Antibody Fv variants against isomaltosyltransferase

Target, isomaltosyltransferase (ctsY) from Sporosarcina globispora: VEYEAEFGVQSGVSTNTNHAGYTGTGFVDGFETLGDNVAFDVSVKAAGTYTMKVRYSSGAGNGSRAIYVNNTKVTDLALPQTTSWDTWGTATFSVSLSTGLNTVKVSYDGTSSLGINFDNIAIV

Starting Fv, its heavy chain (HC) and light chain (LC) each numbered sequentially: VH: QVQLQESGPGLVKPSETLSLTCTVSGFSITSYYVHWVRQAPGKGLEWLGVIWTSGRTDYNTPFTSRLTISVDTSKNQFSLKLSSVTAADTAVYYCAREWYGYSYGPFDYWGQGTLVTVSS VL: EIVLTQSPDFQSVTPKEKVTITCRASQSISSNLHWYQQKPDQSPKLLIKRASQSISGIPSRFSGSGSGTDFTLTINSLEAEDAATYYCHQSYKWPLTFGQGTKLEIK

All structures and changes in binding described here were computed predictions, not measurements.

1. LC Ser30Gly and Asn32Asp changed a serine that grazed target Thr17 and an asparagine that hydrogen-bonded to target Asn16 and lay against Asn18. Of the two designs, the starting baseline was the better predicted binder. Asp32 kept the hydrogen bond, but neither new residue retained its other contact, which may explain the decline.

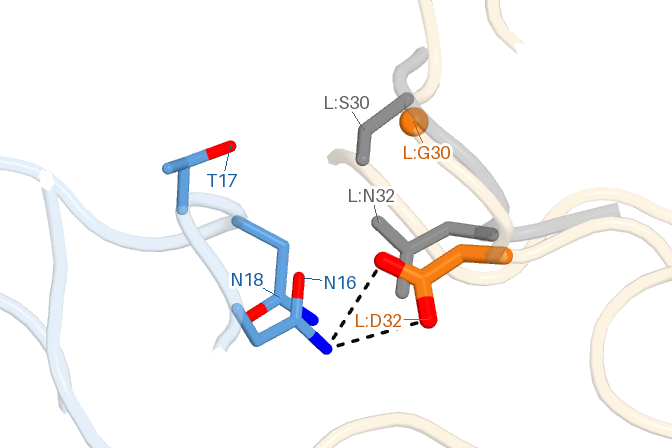
LC Asn32Asp and Ser30Gly are shown with old side chains in gray, new ones in orange, and target Asn16, Thr17 and Asn18 in blue. Each close-up shows one of several predicted models, with close polar atoms joined by dashes; some don't hold up in repeat predictions, and the text doesn't count them.

2. HC Gly105Ala was combined with LC Ser30Gly and Leu33Ile; of the original residues, only Ser30 touched the target. Predicted engagement faded sharply. The variant could not be placed reliably, so contacts offered no explanation. One possibility is that HC CDR3 needed the flexibility of glycine at 105.

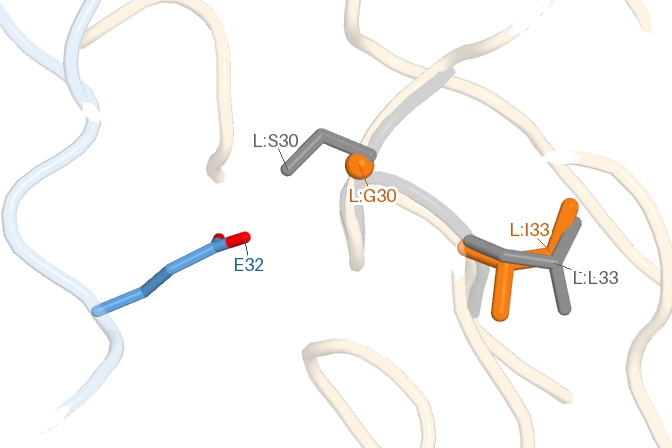
LC Ser30Gly and Leu33Ile are shown with target Glu32, the baseline overlaid on the variant's pose.

3. LC Ser30Lys, Lys93Ser and Trp94Arg replaced the serine beside target Thr17 and two CDR3 residues with no stable target contact. Binding was predicted to be severely compromised. No dependable binding geometry emerged, and the three effects could not be separated.

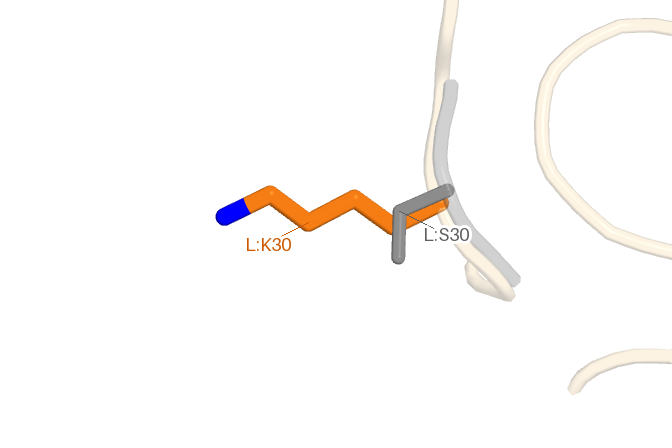
LC Ser30Lys is shown with the baseline overlaid on the variant's pose and no target residue near enough to draw.

4. HC Ser54Glu accompanied LC Ser30Gly and Leu33Ile. Ser54, in CDR2, had made two hydrogen bonds to the backbone of target Ala60 and one to Gln81. The variant underperformed the baseline in the prediction. Glu54 bonded to and rested against Gln81 but lost both Ala60 bonds, and LC Tyr92 lost its packing against target Thr17. A long side chain may have fitted poorly where the two backbones met.

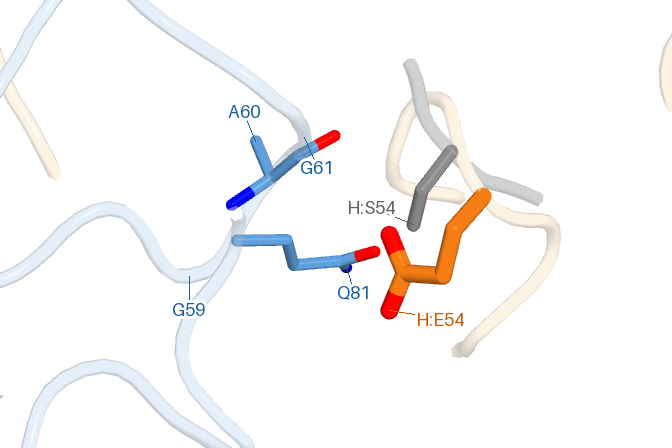
HC Ser54Glu is shown with target Gly59, Ala60, Gly61 and Gln81.

5. LC Ser30Gly, Lys93Asn and Trp94Arg revisited three positions whose only contact was Ser30 brushing target Thr17. Predicted recognition was slightly better, and this variant became the baseline. None of the new residues held a steady contact, leaving the gain unexplained. Since variant 3 also carried Arg94, its loss more likely involved Lys30 or Ser93.

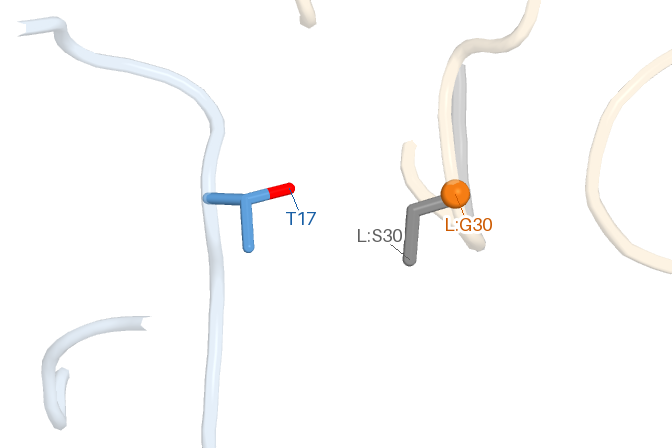
LC Ser30Gly is shown with target Thr17.

6. HC Tyr102Lys was paired with LC Asn32Thr. Tyr102, in CDR3, had lain across target Asp29, Gly30 and Glu32 and hydrogen-bonded to Glu32, while LC Asn32 had bonded to target Asn16. The baseline was by far the better predicted binder, and the variant had no reliable placement. Although lysine complements an acidic patch in charge, it probably could not replace the ring's broad packing; Thr32 may also have contributed.

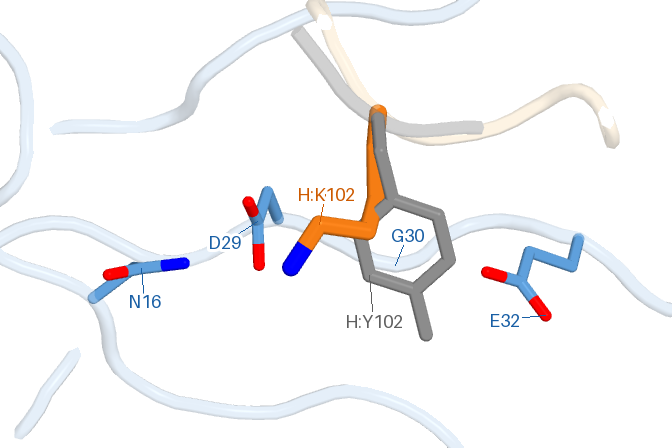
HC Tyr102Lys is shown with target Asn16, Asp29, Gly30 and Glu32.

7. HC Ser103Asp came with LC Asn93Ser, at a noncontacting position. Ser103 had hydrogen-bonded to target Asn18 and His19 and nestled against Trp85. Modelled engagement fell steeply, and the resulting complex was too uncertain to interpret. A larger, charged side chain was plausibly costly to bury beside the histidine and tryptophan rings.

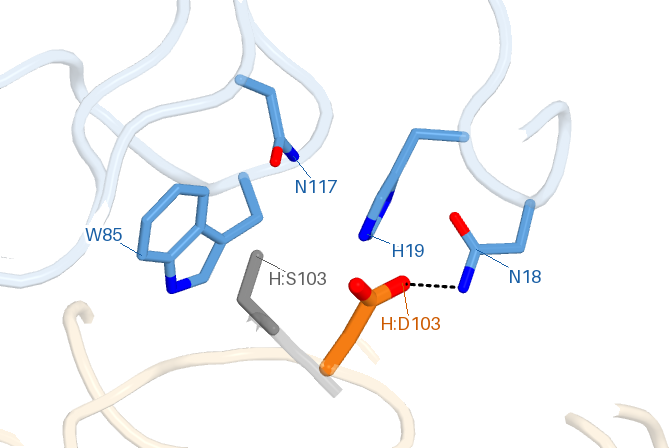
HC Ser103Asp is shown with target Asn18, His19, Trp85 and Asn117.

8. HC Val34Met, in CDR1, and LC Asn93Ser altered two residues without lasting target contacts. Predicted binding was probably compromised, so the baseline stayed. Neither new residue engaged the target, and added packing between HC Trp99 and target Glu32 did not account for a decline.

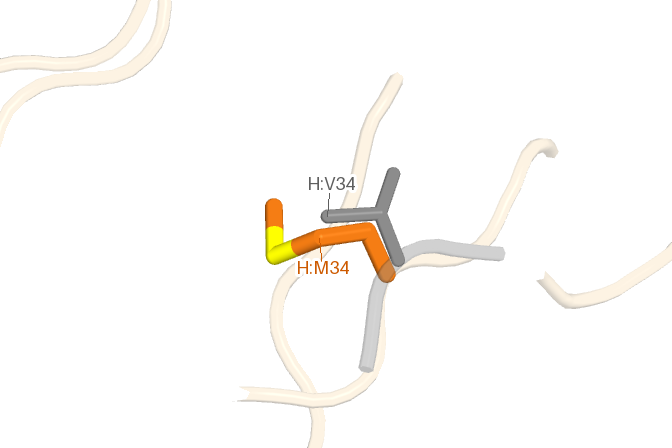
HC Val34Met is shown with no target residue close enough to draw.

9. HC Ser54Thr, Arg56Gln and Glu98Gln were made together. Ser54 had bonded to target Ala60 and Gln81, and Arg56 to the backbone of target Gly59; Glu98, in CDR3, had no steady target partner. The variant slightly outperformed the baseline in the prediction and replaced it. Thr54 and Gln56 both bonded to Gln81, giving up the Ala60 and Gly59 bonds. Among other shifts, LC Tyr92 gained hydrogen bonds to target Thr17 and Asn18, while LC Arg50 lost its salt bridge to target Asp29. No single substitution could be credited.

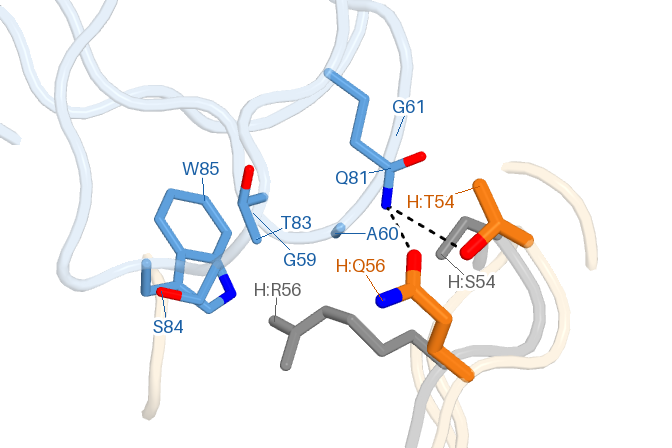
HC Ser54Thr and Arg56Gln are shown with target Gly59, Ala60, Gly61, Gln81, Thr83, Ser84 and Trp85.

10. HC Gln56Arg alone restored arginine in place of the glutamine bonded to target Gln81. Predicted recognition was about the same, and Gln56 stayed. Arg56 bonded to the target Gly59 backbone again, apparently an even trade. A salt bridge that the baseline had by then formed between LC Arg94 and target Asp86 disappeared without evident cost.

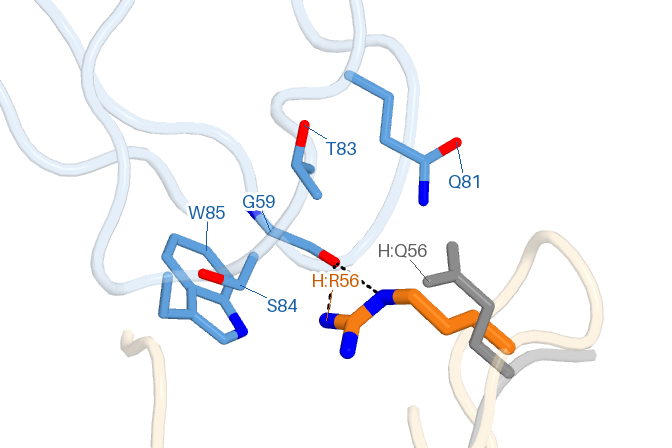
HC Gln56Arg is shown with target Gly59, Gln81, Thr83, Ser84 and Trp85.

11. LC Asn32Asp alone changed the CDR1 residue hydrogen-bonded to target Asn16. Neither design was clearly the better predicted binder, so the baseline stood. The similarly shaped aspartate kept the bond, suggesting that charge mattered little here. Unlike in variant 1, Asn32 had no packing against target Asn18 to lose.

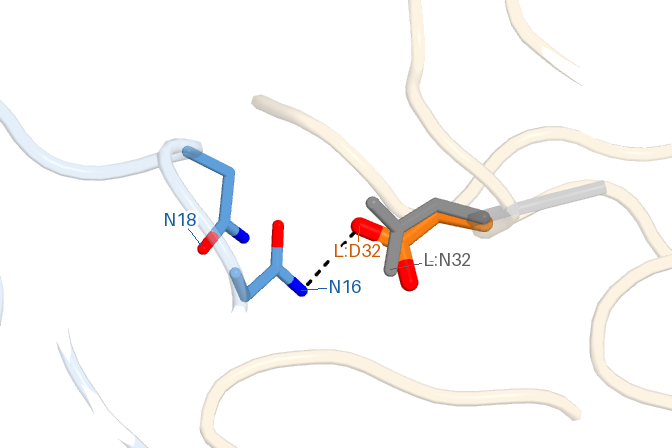
LC Asn32Asp is shown with target Asn16 and Asn18.

12. HC Thr54Ser and LC Asn93Lys restored two starting residues. Thr54 had bonded to and leaned on target Gln81, whereas Asn93 had no stable contact. Predicted engagement strengthened, making this the baseline. Ser54 recovered both bonds to the target Ala60 backbone while still bonding to Gln81. Its small, unbranched side chain probably allowed the closer fit, although an indirect effect of the noncontacting Lys93 could not be excluded.

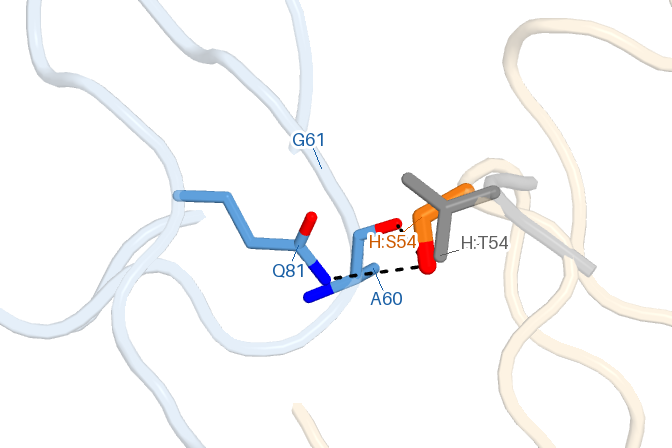
HC Thr54Ser is shown with target Ala60, Gly61 and Gln81.

13. HC Gln56Arg and Ser103Ala were combined with LC Lys93Ser. Gln56 had bonded to target Gln81 and Ser103 to target His19, while Lys93 had no target partner. Binding was predicted to be greatly impaired. Arg56 switched to target Gly59, and Ala103 still sat against target His19 and Trp85 but lacked the hydrogen bond. With Arg56 neutral in variant 10, the missing hydroxyl was the likeliest cause.

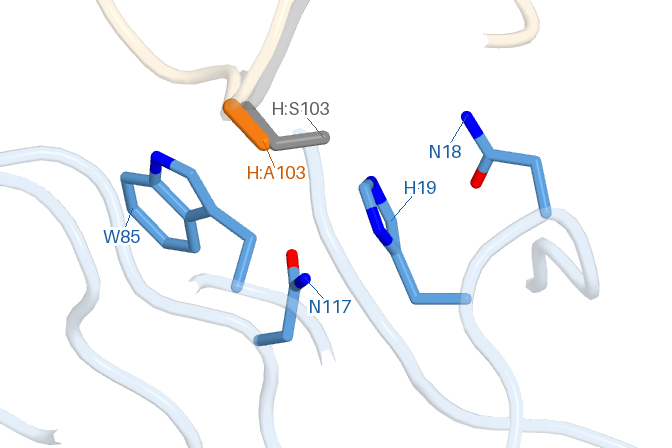
HC Ser103Ala is shown with target Asn18, His19, Trp85 and Asn117.

14. HC Gln56Arg and LC Lys93Ser were next combined with LC Asn32Asp; Gln56 and Asn32 had bonded to target Gln81 and Asn16, respectively. The variant was predicted to perform like the baseline, which was retained. Arg56 bonded to target Gly59 and touched Ser84, and Asp32 kept its bond. Tolerance of Arg56 and Ser93 here pointed further to Ser103Ala as the liability in variant 13.

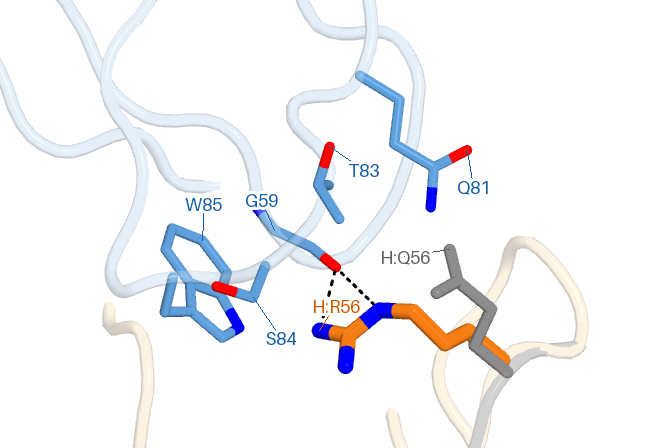
HC Gln56Arg is shown with target Gly59, Gln81, Thr83, Ser84 and Trp85.

The best design was variant 12, predicted to bind far better than the start. Its net substitutions were HC Arg56Gln and Glu98Gln with LC Ser30Gly and Trp94Arg, none of which was shown to help on its own.

Final sequence: VH: QVQLQESGPGLVKPSETLSLTCTVSGFSITSYYVHWVRQAPGKGLEWLGVIWTSGQTDYNTPFTSRLTISVDTSKNQFSLKLSSVTAADTAVYYCARQWYGYSYGPFDYWGQGTLVTVSS VL: EIVLTQSPDFQSVTPKEKVTITCRASQSIGSNLHWYQQKPDQSPKLLIKRASQSISGIPSRFSGSGSGTDFTLTINSLEAEDAATYYCHQSYKRPLTFGQGTKLEIK

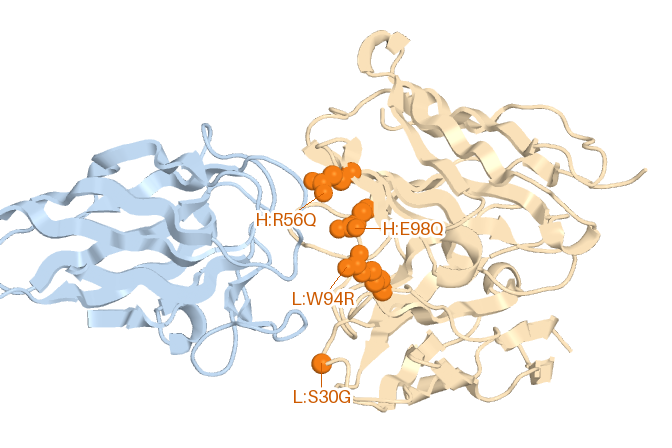
The final complex is shown with the target in pale blue, the binder in pale orange, and side chains differing from the start as orange spheres.

The predictions favored an interface centered on HC CDR3, with aromatic Trp99, Tyr100 and Tyr102 around target Glu32, Gly101 bonded to target Gly30, and Tyr104 against target His19. Of these, only Tyr102 was varied. HC 103 appeared to need a small, neutral hydroxyl side chain that could bond to target His19 beside Trp85. At a second patch, HC Tyr33, Trp52 and Thr53 held target Ala60, with serine preferred at HC 54 and either glutamine or arginine accepted at HC 56. LC 32 reached target Asn16 as asparagine or, in later baselines without predicted cost, aspartate. The predictions disfavored aspartate or alanine at HC 103, lysine at HC 102 and glutamate at HC 54, and less certainly alanine at HC 105 and lysine at LC 30, although each was tested only alongside other substitutions.